The target is a halobacterial output domain-containing protein from Halobacteriales, possibly a single domain of a longer chain.

Target sequence: MSISTDLIYRLAEKTSKDPSDLPPLADVVDPTVLERVVESADDSVDLDFRYLDHEVTVSGDGTVRVNERHE

The starting binder is a 124-residue nanobody: QVKLEESGGGSVQTGGSLRLTCAASGRTFSLYAMGWFRQAPGKEREFVSGINKNGRNTGYADSVKGRFTISRDNAKNTVDLQMNSLKPEDTAIYYCAAARFYSVGWEFSSNAYWGQGTQVTVSS

The predicted pose of the binder on its target:
């Protein structure tokens, strides 16, 4: 049900961490903004944020990209 | 919650066709990317085909390109896989999956919803 819960699971996989060890998404991204982007289903809309040592991009179509932070 | 039920499996001869249907129950089917995966005995589950929320982006494993076609109908809450030119190597249990989030390459998150699977058997 929760969009944030679904995203945490994906981030845990991409960062090789247990989901219970990840900090709350609300600390790094507004849950209302996340919901609007994902519900848009618009693959030209991206949400970028920092999470731990990574840069995360979530697209409106549900694609998640996780890259190590540089610079 | 989303519940997924596959249908359309069965036995066919090499060169035959089958159409698999995944029926979803739940309120927000259009918010999920959908995919078909398969698992043959003794092998790991592998990606077959995927389709994004609005149907504009589709993907196929190399082994099925040109033979299989994925489509979705958000009004009927269904995803279909038309399988043509079937080969014995296509024999597997086929699973439908739904996920809000996935990576490039159609890697669905581990908390995706999965159907129970439908058997496809292709005899030579």
């Amino acid at each position: 049900m929760s969009i944030s819960t679904d995203l945490i699971y994906r981030l845990a996989e991409k960062t090789s961490k247990d989901p219970s060890d990840l900090p709350p998404l609300a600390d790094v991204v507004d849950p209302t903004v996340l919901e609007r982007v994902v519900e848009s289903a618009d693959d030209s809309v991206d949400l970028d944020f920092r999470y731990l040592d990574h840069e995360v991009t979530v697209s409106g179509d549900g694609t998640v990209r996780v890259n190590e932070r540089h610079e | 919650q989303v519940k997924l039920e596959e249908s359309g499996g069965g036995s066919v001869q090499t060169g035959g066709s089958l159409r698999l249907t995944c029926a979803a129950s739940g309120r927000t089917f259009s918010l999920y990317a959908m995919g078909w995966f398969r698992q043959a005995p003794g092998k790991e589950r592998e990606f077959v085909s995927g389709i994004n929320k609005n149907g504009r982006n589709t993907g196929y494993a190399d082994s099925v390109k040109g033979r299989f076609t994925i489509s979705r109908d958000n009004a009927k809450n269904t995803v279909d896989l038309q399988m043509n030119s079937l080969k014995p190597e296509d024999t597997a249990i086929y699973y439908c999956a739904a996920a809000r989030f996935y990576s490039v390459g159609w890697e669905f998150s581990s908390n995706a919803y999965w159907g129970q699977g439908t058997q496809v058997t292709v005899s030579s």

Numbering runs sequentially along each chain, without an antibody scheme. The target's site spans an N-terminal helix bearing Ile3, Asp6, Leu7, Tyr9, Arg10, Glu13 and Lys14, a helix and loop from Val38 to Asp43, and a strand-loop-strand segment from Val58 to Arg65. The nanobody's CDR3 lies against the first and last of these, while CDR2 meets the loops and CDR1 touches target Glu39. All structures and binding changes here are computed, and none is confirmed by measurement. Each variant is built on the working design, the best so far, and every swap is in the binder.

Variant F101I/S103T/F108V/S110R has lower predicted affinity than the working design, which is still the starting nanobody. Binder Phe101 fills a largely hydrophobic pocket that includes target Ile3, Leu7, Val38, Val58 and Val64, while Ser103 and Ser110 hydrogen-bond to target Arg10 and Glu13. Isoleucine may fill that pocket less well, but the variant has no reliable pose to check. We set it aside.

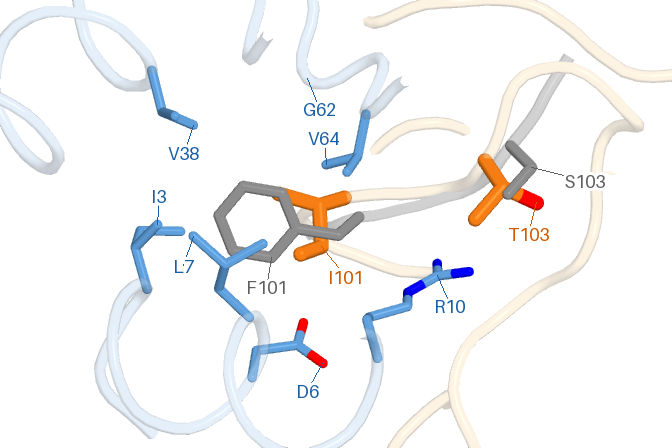
F101I and S103T near target Ile3, Leu7, Arg10 and Val64, with old side chains gray, new ones orange and target residues blue. These views use one predicted model apiece and draw its polar contacts as dashes; a bond that most other predictions lack is treated as absent in the text.

For L31M/K53E/S103R/N111D, we'd expect binding to be much weaker than the working design's. Binder Lys53 donates hydrogen bonds to the backbone of target Val38 and Gly60, which glutamate cannot do. The swaps also risk pairing like charges, Arg103 with target Arg10 and Asp111 with target Asp6. No convincing placement emerges, so these remain inferences.

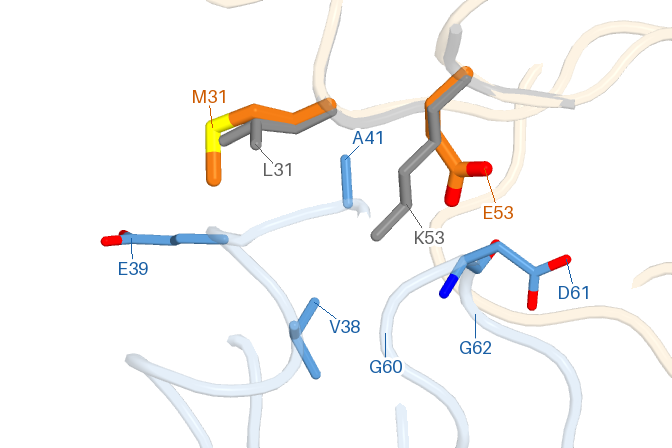
K53E and L31M, overlaid on the earlier design's pose, near target Val38, Glu39, Gly60 and Asp61.

With R56L/Y102S/S110F/N111G in place, the binder is predicted to hold the target far more loosely. The original side chains all make polar contacts: Arg56 a salt bridge to target Asp43, and Tyr102, Ser110 and Asn111 hydrogen bonds to target Asp61, Glu13 and Asp6. Giving these up together may be too costly, though the new binding geometry is unresolved.

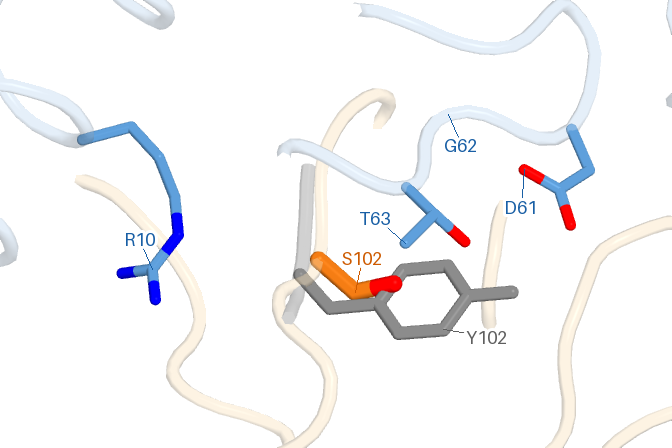
Y102S near target Asp61, Gly62 and Thr63.

R100W/Y102L/F108P appears, in the model, to impair binding severely. Tryptophan removes binder Arg100's salt bridge to target Asp6 and adds a bulky ring. Proline could distort CDR3, even though Phe108 only grazes the target. Without a dependable complex, neither can be separated from the leucine swap.

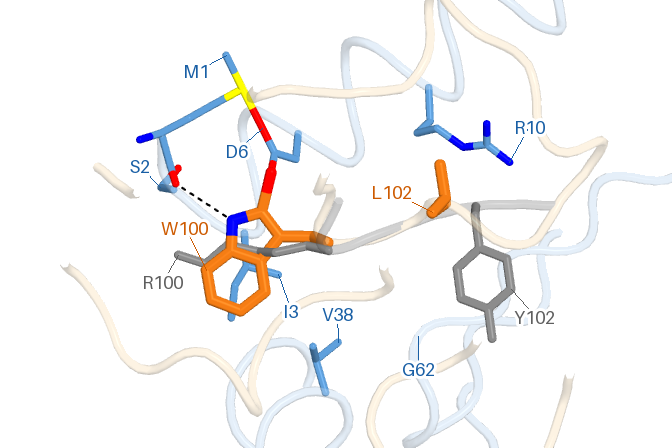
R100W and Y102L near target Met1, Ile3, Asp6 and Gly62.

If we introduce K53V/R100F/F101R/Y102R, the prediction is much looser binding. Valine cannot make binder Lys53's side-chain hydrogen bonds, and arginine at 101 would put a charge into the hydrophobic pocket. Either could be damaging, but the model settles on no pose. The working design is unchanged.

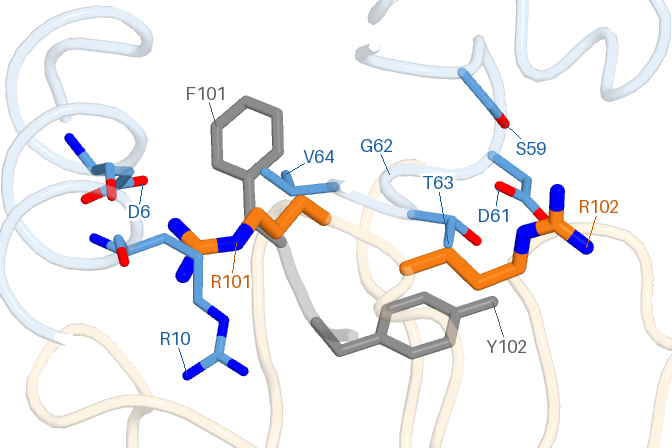
F101R and Y102R, superposed on the earlier design's pose, near target Asp6, Arg10, Asp61 and Val64.

Applied to this binder, R100L/S109G/Y113G is predicted to benefit binding. Leu100 still rests against target Asp6, but gives up arginine's salt bridge there and its hydrogen bond to the backbone of target Met1. Gly109 only brushes target Arg10, against which serine packs, and Gly113 loses tyrosine's faint touch on target Met1. These losses don't explain the gain; smaller residues may let CDR3 settle more comfortably. All three swaps enter the working design.

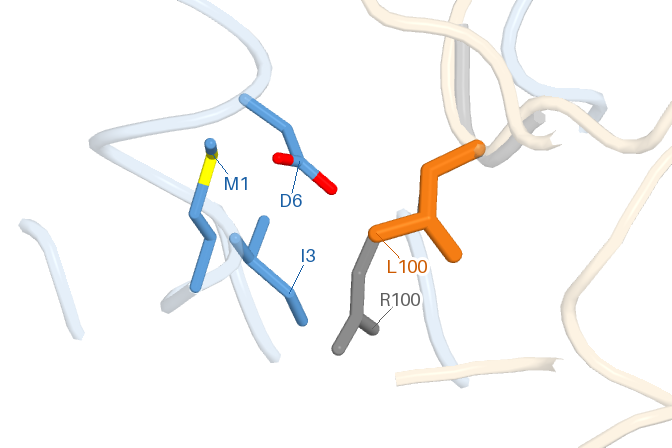
R100L beside target Met1, Ile3 and Asp6.

Variant L31I/N57S/F108D/N111K falls far below the working design in predicted affinity. Binder Leu31 lies against target Glu39 and Asn111 against target Tyr9, while Asn57 and Phe108 are marginal contacts. No trustworthy pose results. Phe108 might support the loop's shape in a way aspartate cannot, but that is conjecture.

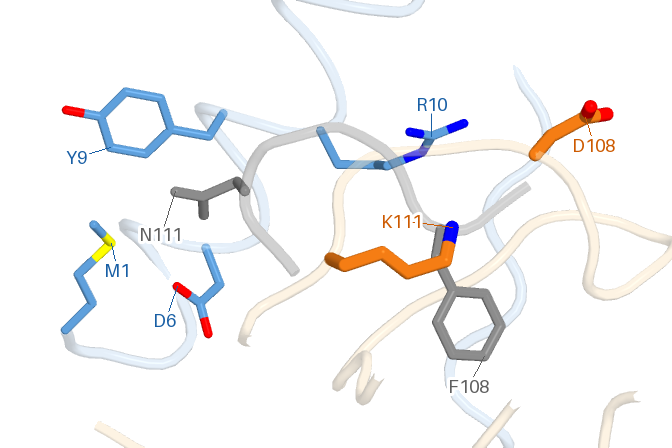
N111K and F108D, placed on the earlier design's pose, near target Asp6, Tyr9 and Arg10.

For Y102F/G109M/N111S, we'd expect much weaker binding than the working design's. Binder Phe102 keeps the backbone hydrogen bonds to target Gly62 and Val64, but lacks the hydroxyl that bonds to target Asp61. Met109 adds packing against target Arg10 and Glu13, while Ser111 loses contact with target Tyr9. The added packing apparently fails to offset the costs, and we keep none of these swaps.

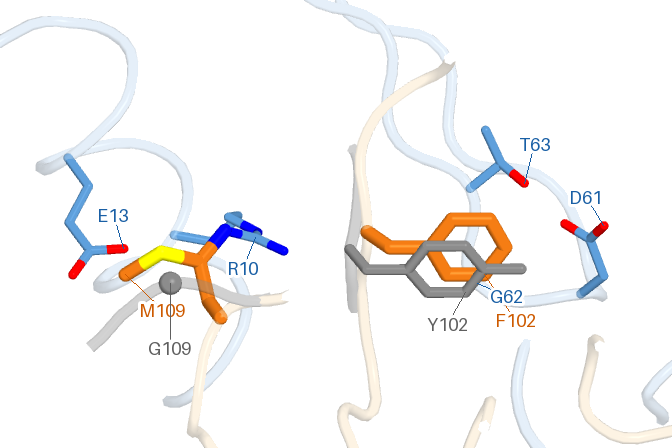
Y102F and G109M near target Arg10, Glu13, Asp61 and Thr63.

Carrying K53R/Y102Q/G109S/N111K, the binder is modelled to grip the target far less tightly. Arginine keeps binder Lys53's charge but changes the shape of the group presented to the target backbone, and Lys111 replaces the asparagine lying against target Tyr9. The variant cannot be placed with confidence, leaving the cause open.

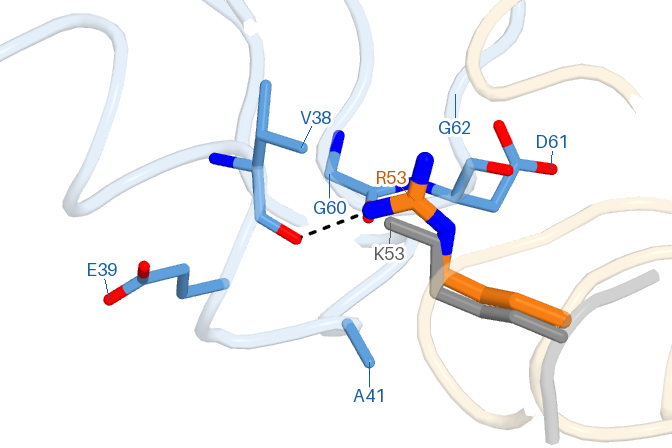
K53R near target Val38, Ala41, Gly60 and Asp61.

N52K/Y102L/S103T/S110G appears to improve computed binding. In CDR2, Lys52 turns asparagine's hydrogen bond with target Asp61 into a salt bridge and also bonds to target Thr63. Leu102 drops tyrosine's bond to Asp61 but retains the backbone pairing with target Gly62 and Val64. Thr103 keeps the bond to target Arg10 and adds packing on Val64, and Gly110 holds target Glu13 by backbone alone. Binder Glu107 loses its salt bridge to Arg10.

All four swaps join the working design. Y102L and S103T also occur in earlier losing variants, so their company seems to matter; perhaps Lys52 makes up for the missing tyrosine at target Asp61.

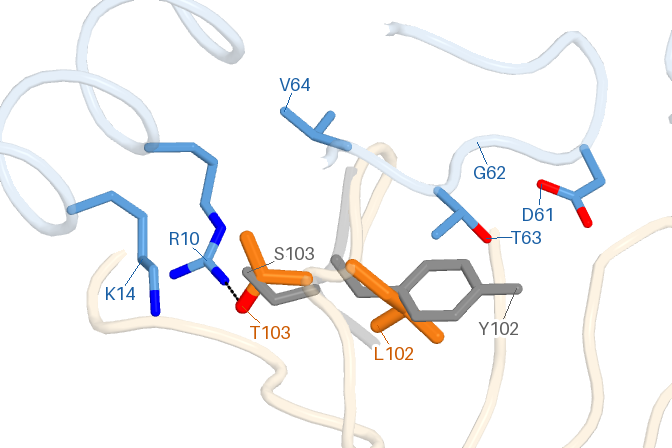
Y102L and S103T near target Arg10, Lys14, Gly62 and Val64.

If we introduce F101Y/G109R, we should see far looser binding, according to the model. Tyrosine would push a hydroxyl into binder Phe101's hydrophobic pocket, and Arg109 would bring bulk and positive charge close to target Arg10. Both are plausible costs, but there is no firm pose to distinguish them.

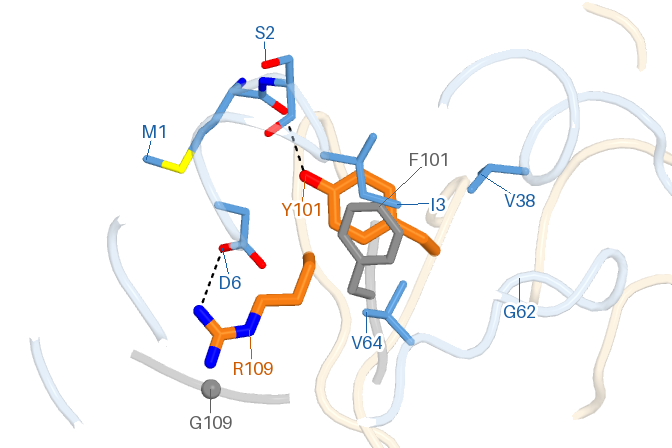
F101Y and G109R, with target Ile3, Asp6, Val38 and Val64 drawn.

R27I/E107D is predicted to be beneficial for binding. Position 27, in CDR1, makes no lasting target contact with either residue. The shorter Asp107 forms a salt bridge with target Arg10, whereas glutamate now pairs with target Lys14. Binder Phe108 gains a backbone hydrogen bond to Arg10 and Leu100 packs against target Ile3, though Val104 and Asn111 lose contacts with target Arg65 and Asp6. A better hold on Arg10 is the likelier explanation, although neither swap is tested alone. Both go into the working design.

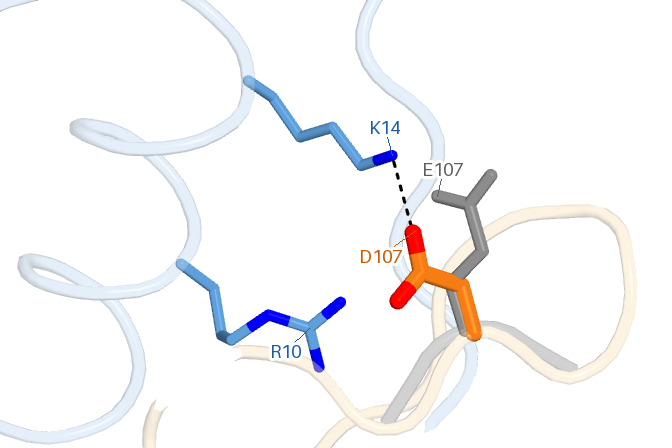
E107D beside target Arg10 and Lys14.

Variant R56K/G109Q has lower predicted affinity than the working design. Despite keeping the charge, binder Lys56 does not sustain arginine's salt bridge with target Asp43. Gln109 gains a backbone hydrogen bond to target Arg10, but binder Thr103 loses its own bond there and its packing on target Val64. The exchange looks unfavorable, and we leave it out.

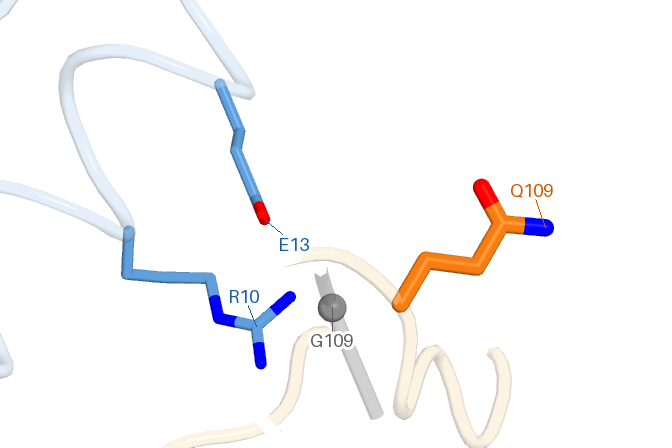
G109Q beside target Arg10 and Glu13.

For K52Y/L100Y, we'd expect binding far weaker than the working design's. Binder Tyr52 lies against target Asp61 and Thr63 without lysine's salt bridge or hydrogen bond. Tyr100 keeps contact with target Ile3 but trades Asp6 for Val38. Aromatic packing seems a poor substitute for charge pairing at the target's acidic loop, though either swap may contribute.

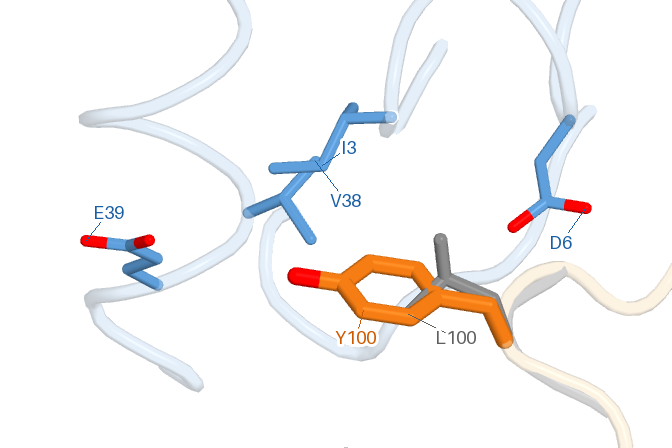
L100Y near target Ile3, Asp6, Val38 and Glu39.

With F101W/V104I/D107S/G109L, the binder is expected to bind much more loosely. Trp101 occupies the pocket and hydrogen-bonds to target Asp6, Ile104 packs against target Arg65, and Leu109 against target Arg10. However, Ser107 loses aspartate's salt bridge and backbone bond to Arg10, and binder Thr103 lets go of target Arg10 and Lys14. The lost polar contacts may outweigh the new packing, so tryptophan itself cannot be judged.

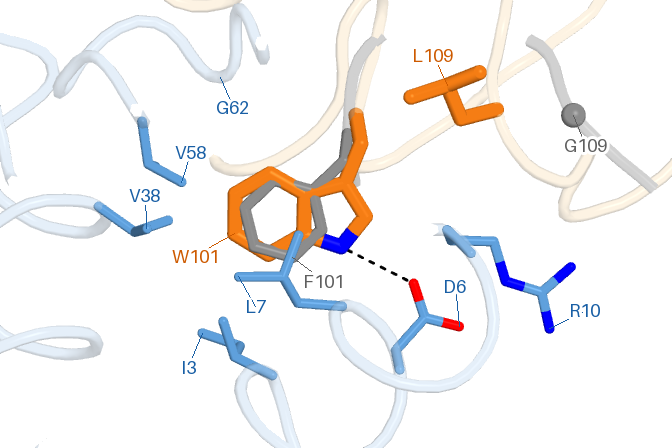
F101W and G109L near target Ile3, Asp6, Leu7 and Arg10.

K52A/L100K/F101K/F108I appears to impair predicted binding heavily. Alanine removes the binder's charged partner for target Asp61, while lysines replace the nonpolar residues that meet target Ile3. Burying a charge at 101 is probably costly, although no credible complex is available to show it.

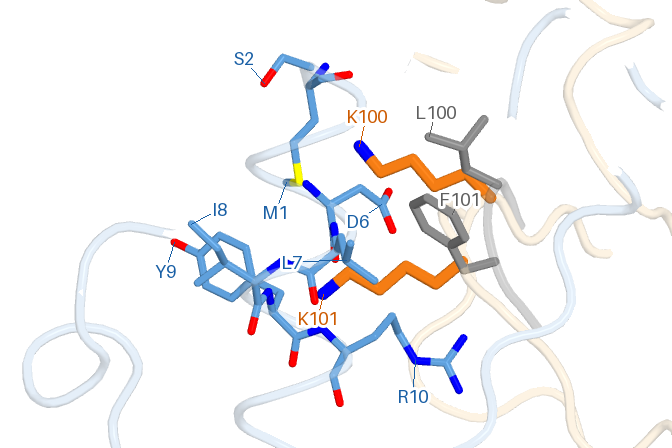
F101K and L100K, overlaid on the earlier design's pose, near target Asp6, Leu7, Tyr9 and Arg10.

If we introduce K53P/F101R, the model again points to much looser binding. Proline lacks binder Lys53's hydrogen-bonding tip and constrains the CDR2 backbone, while arginine is ill suited to the pocket around target Leu7 and Val38. The pose is uncertain, so the blame cannot be divided.

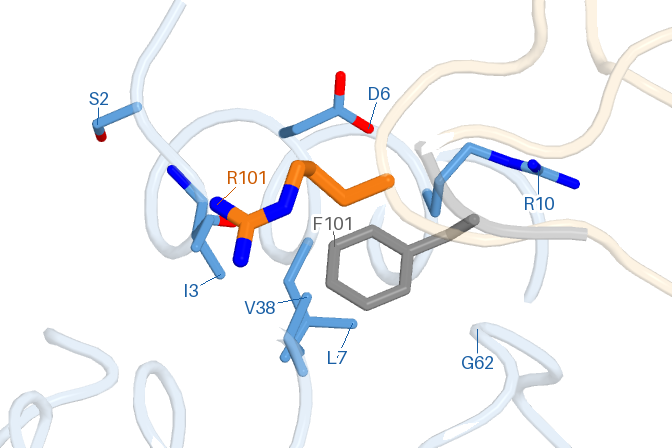
F101R, superposed on the earlier design's pose, near target Ile3, Leu7, Arg10 and Val38.

Applied to the working design, N54Y/G109N is predicted to be strongly detrimental. Binder Asn54 now only skims the target, whereas Tyr54 spreads across the target loops and bonds to the backbone of Ser40 and Gly60. Asn109 adds a backbone bond to target Arg10. Yet binder Lys52 and Lys53 lose packing on target Asp61 and Ala41 respectively, and Thr103 loses its bond to Arg10. The new contacts seem to displace more useful ones.

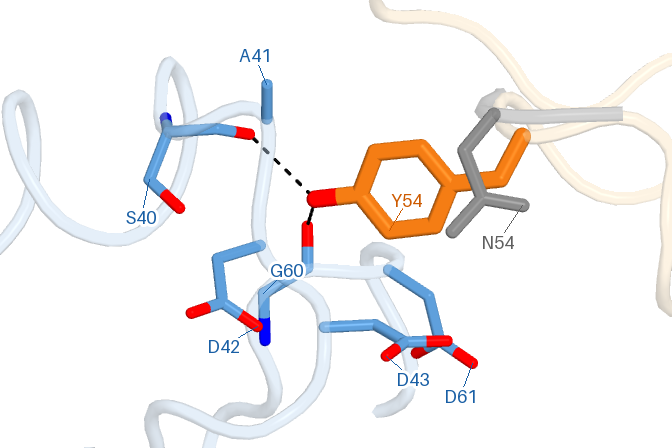
N54Y among target Ser40, Ala41, Asp43, Gly60 and Asp61.

Variant K53R/D107E has lower computed affinity than the working design. Binder Arg53 still bonds to the backbone of target Val38 but switches from Gly60 to Asp61, and binder Arg56 loses its salt bridge to target Asp43. Glu107 returns to target Lys14 at the expense of the Arg10 salt bridge. This fits the earlier inference favoring aspartate, though the arginine may share the cost. We keep neither swap.

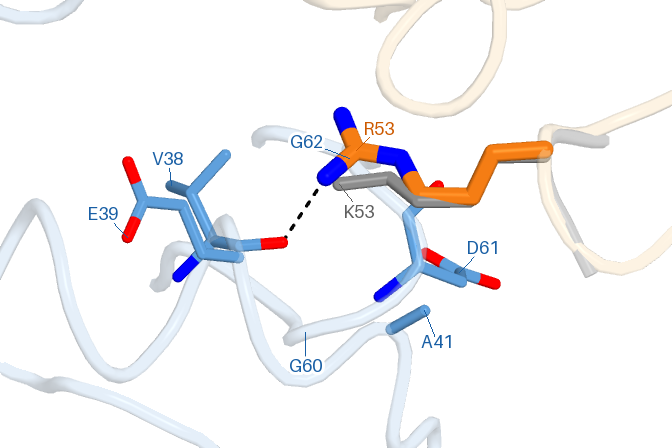
K53R beside target Val38, Ala41, Gly60 and Asp61.

The best design overall carries R27I/N52K/R100L/Y102L/S103T/E107D/S109G/S110G/Y113G. It is predicted to bind far better than the starting nanobody, with a confidently modelled interface.

Its sequence: QVKLEESGGGSVQTGGSLRLTCAASGITFSLYAMGWFRQAPGKEREFVSGIKKNGRNTGYADSVKGRFTISRDNAKNTVDLQMNSLKPEDTAIYYCAAALFLTVGWDFGGNAGWGQGTQVTVSS

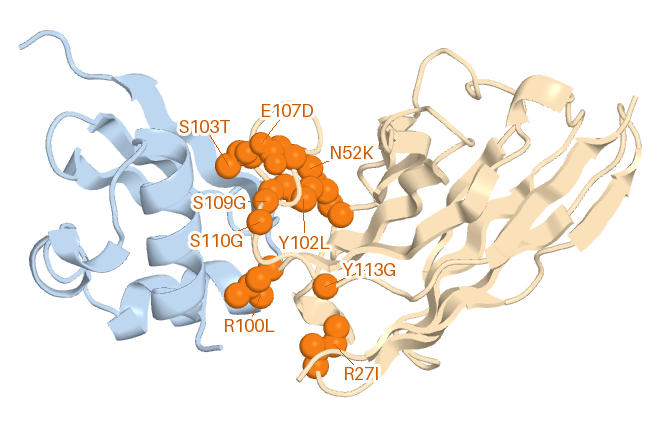
The whole final complex, with the target pale blue, the binder pale orange and side chains that differ from the start as orange spheres.

For this target, the predictions favor a hydrophobic anchor flanked by well-placed charges, although the swaps come in groups and single-position preferences remain inferences. In CDR3, they favor phenylalanine at 101 for the pocket lined by target Ile3, Leu7, Val38 and Val64, with leucine beside it at 100. Position 102 pairs its backbone with target Gly62 and Val64, and leucine serves there alongside Lys52. Binder Thr103, Asp107 and the backbone of Phe108 hold target Arg10. Glycines suit 109 and 110, the latter bonding to target Glu13, and Asn111 lies against target Tyr9.

In CDR2, the predictions favor positive side chains of particular shapes: lysine at 52 for target Asp61, lysine at 53 for the backbone of target Val38 and Gly60, and arginine at 56 for target Asp43. In CDR1, Leu31 stays against target Glu39. They disfavor charge at 101, aromatic rings at 100, larger residues at 109, and extra packing bought at the cost of the polar contacts with target Arg10 and the acidic loops.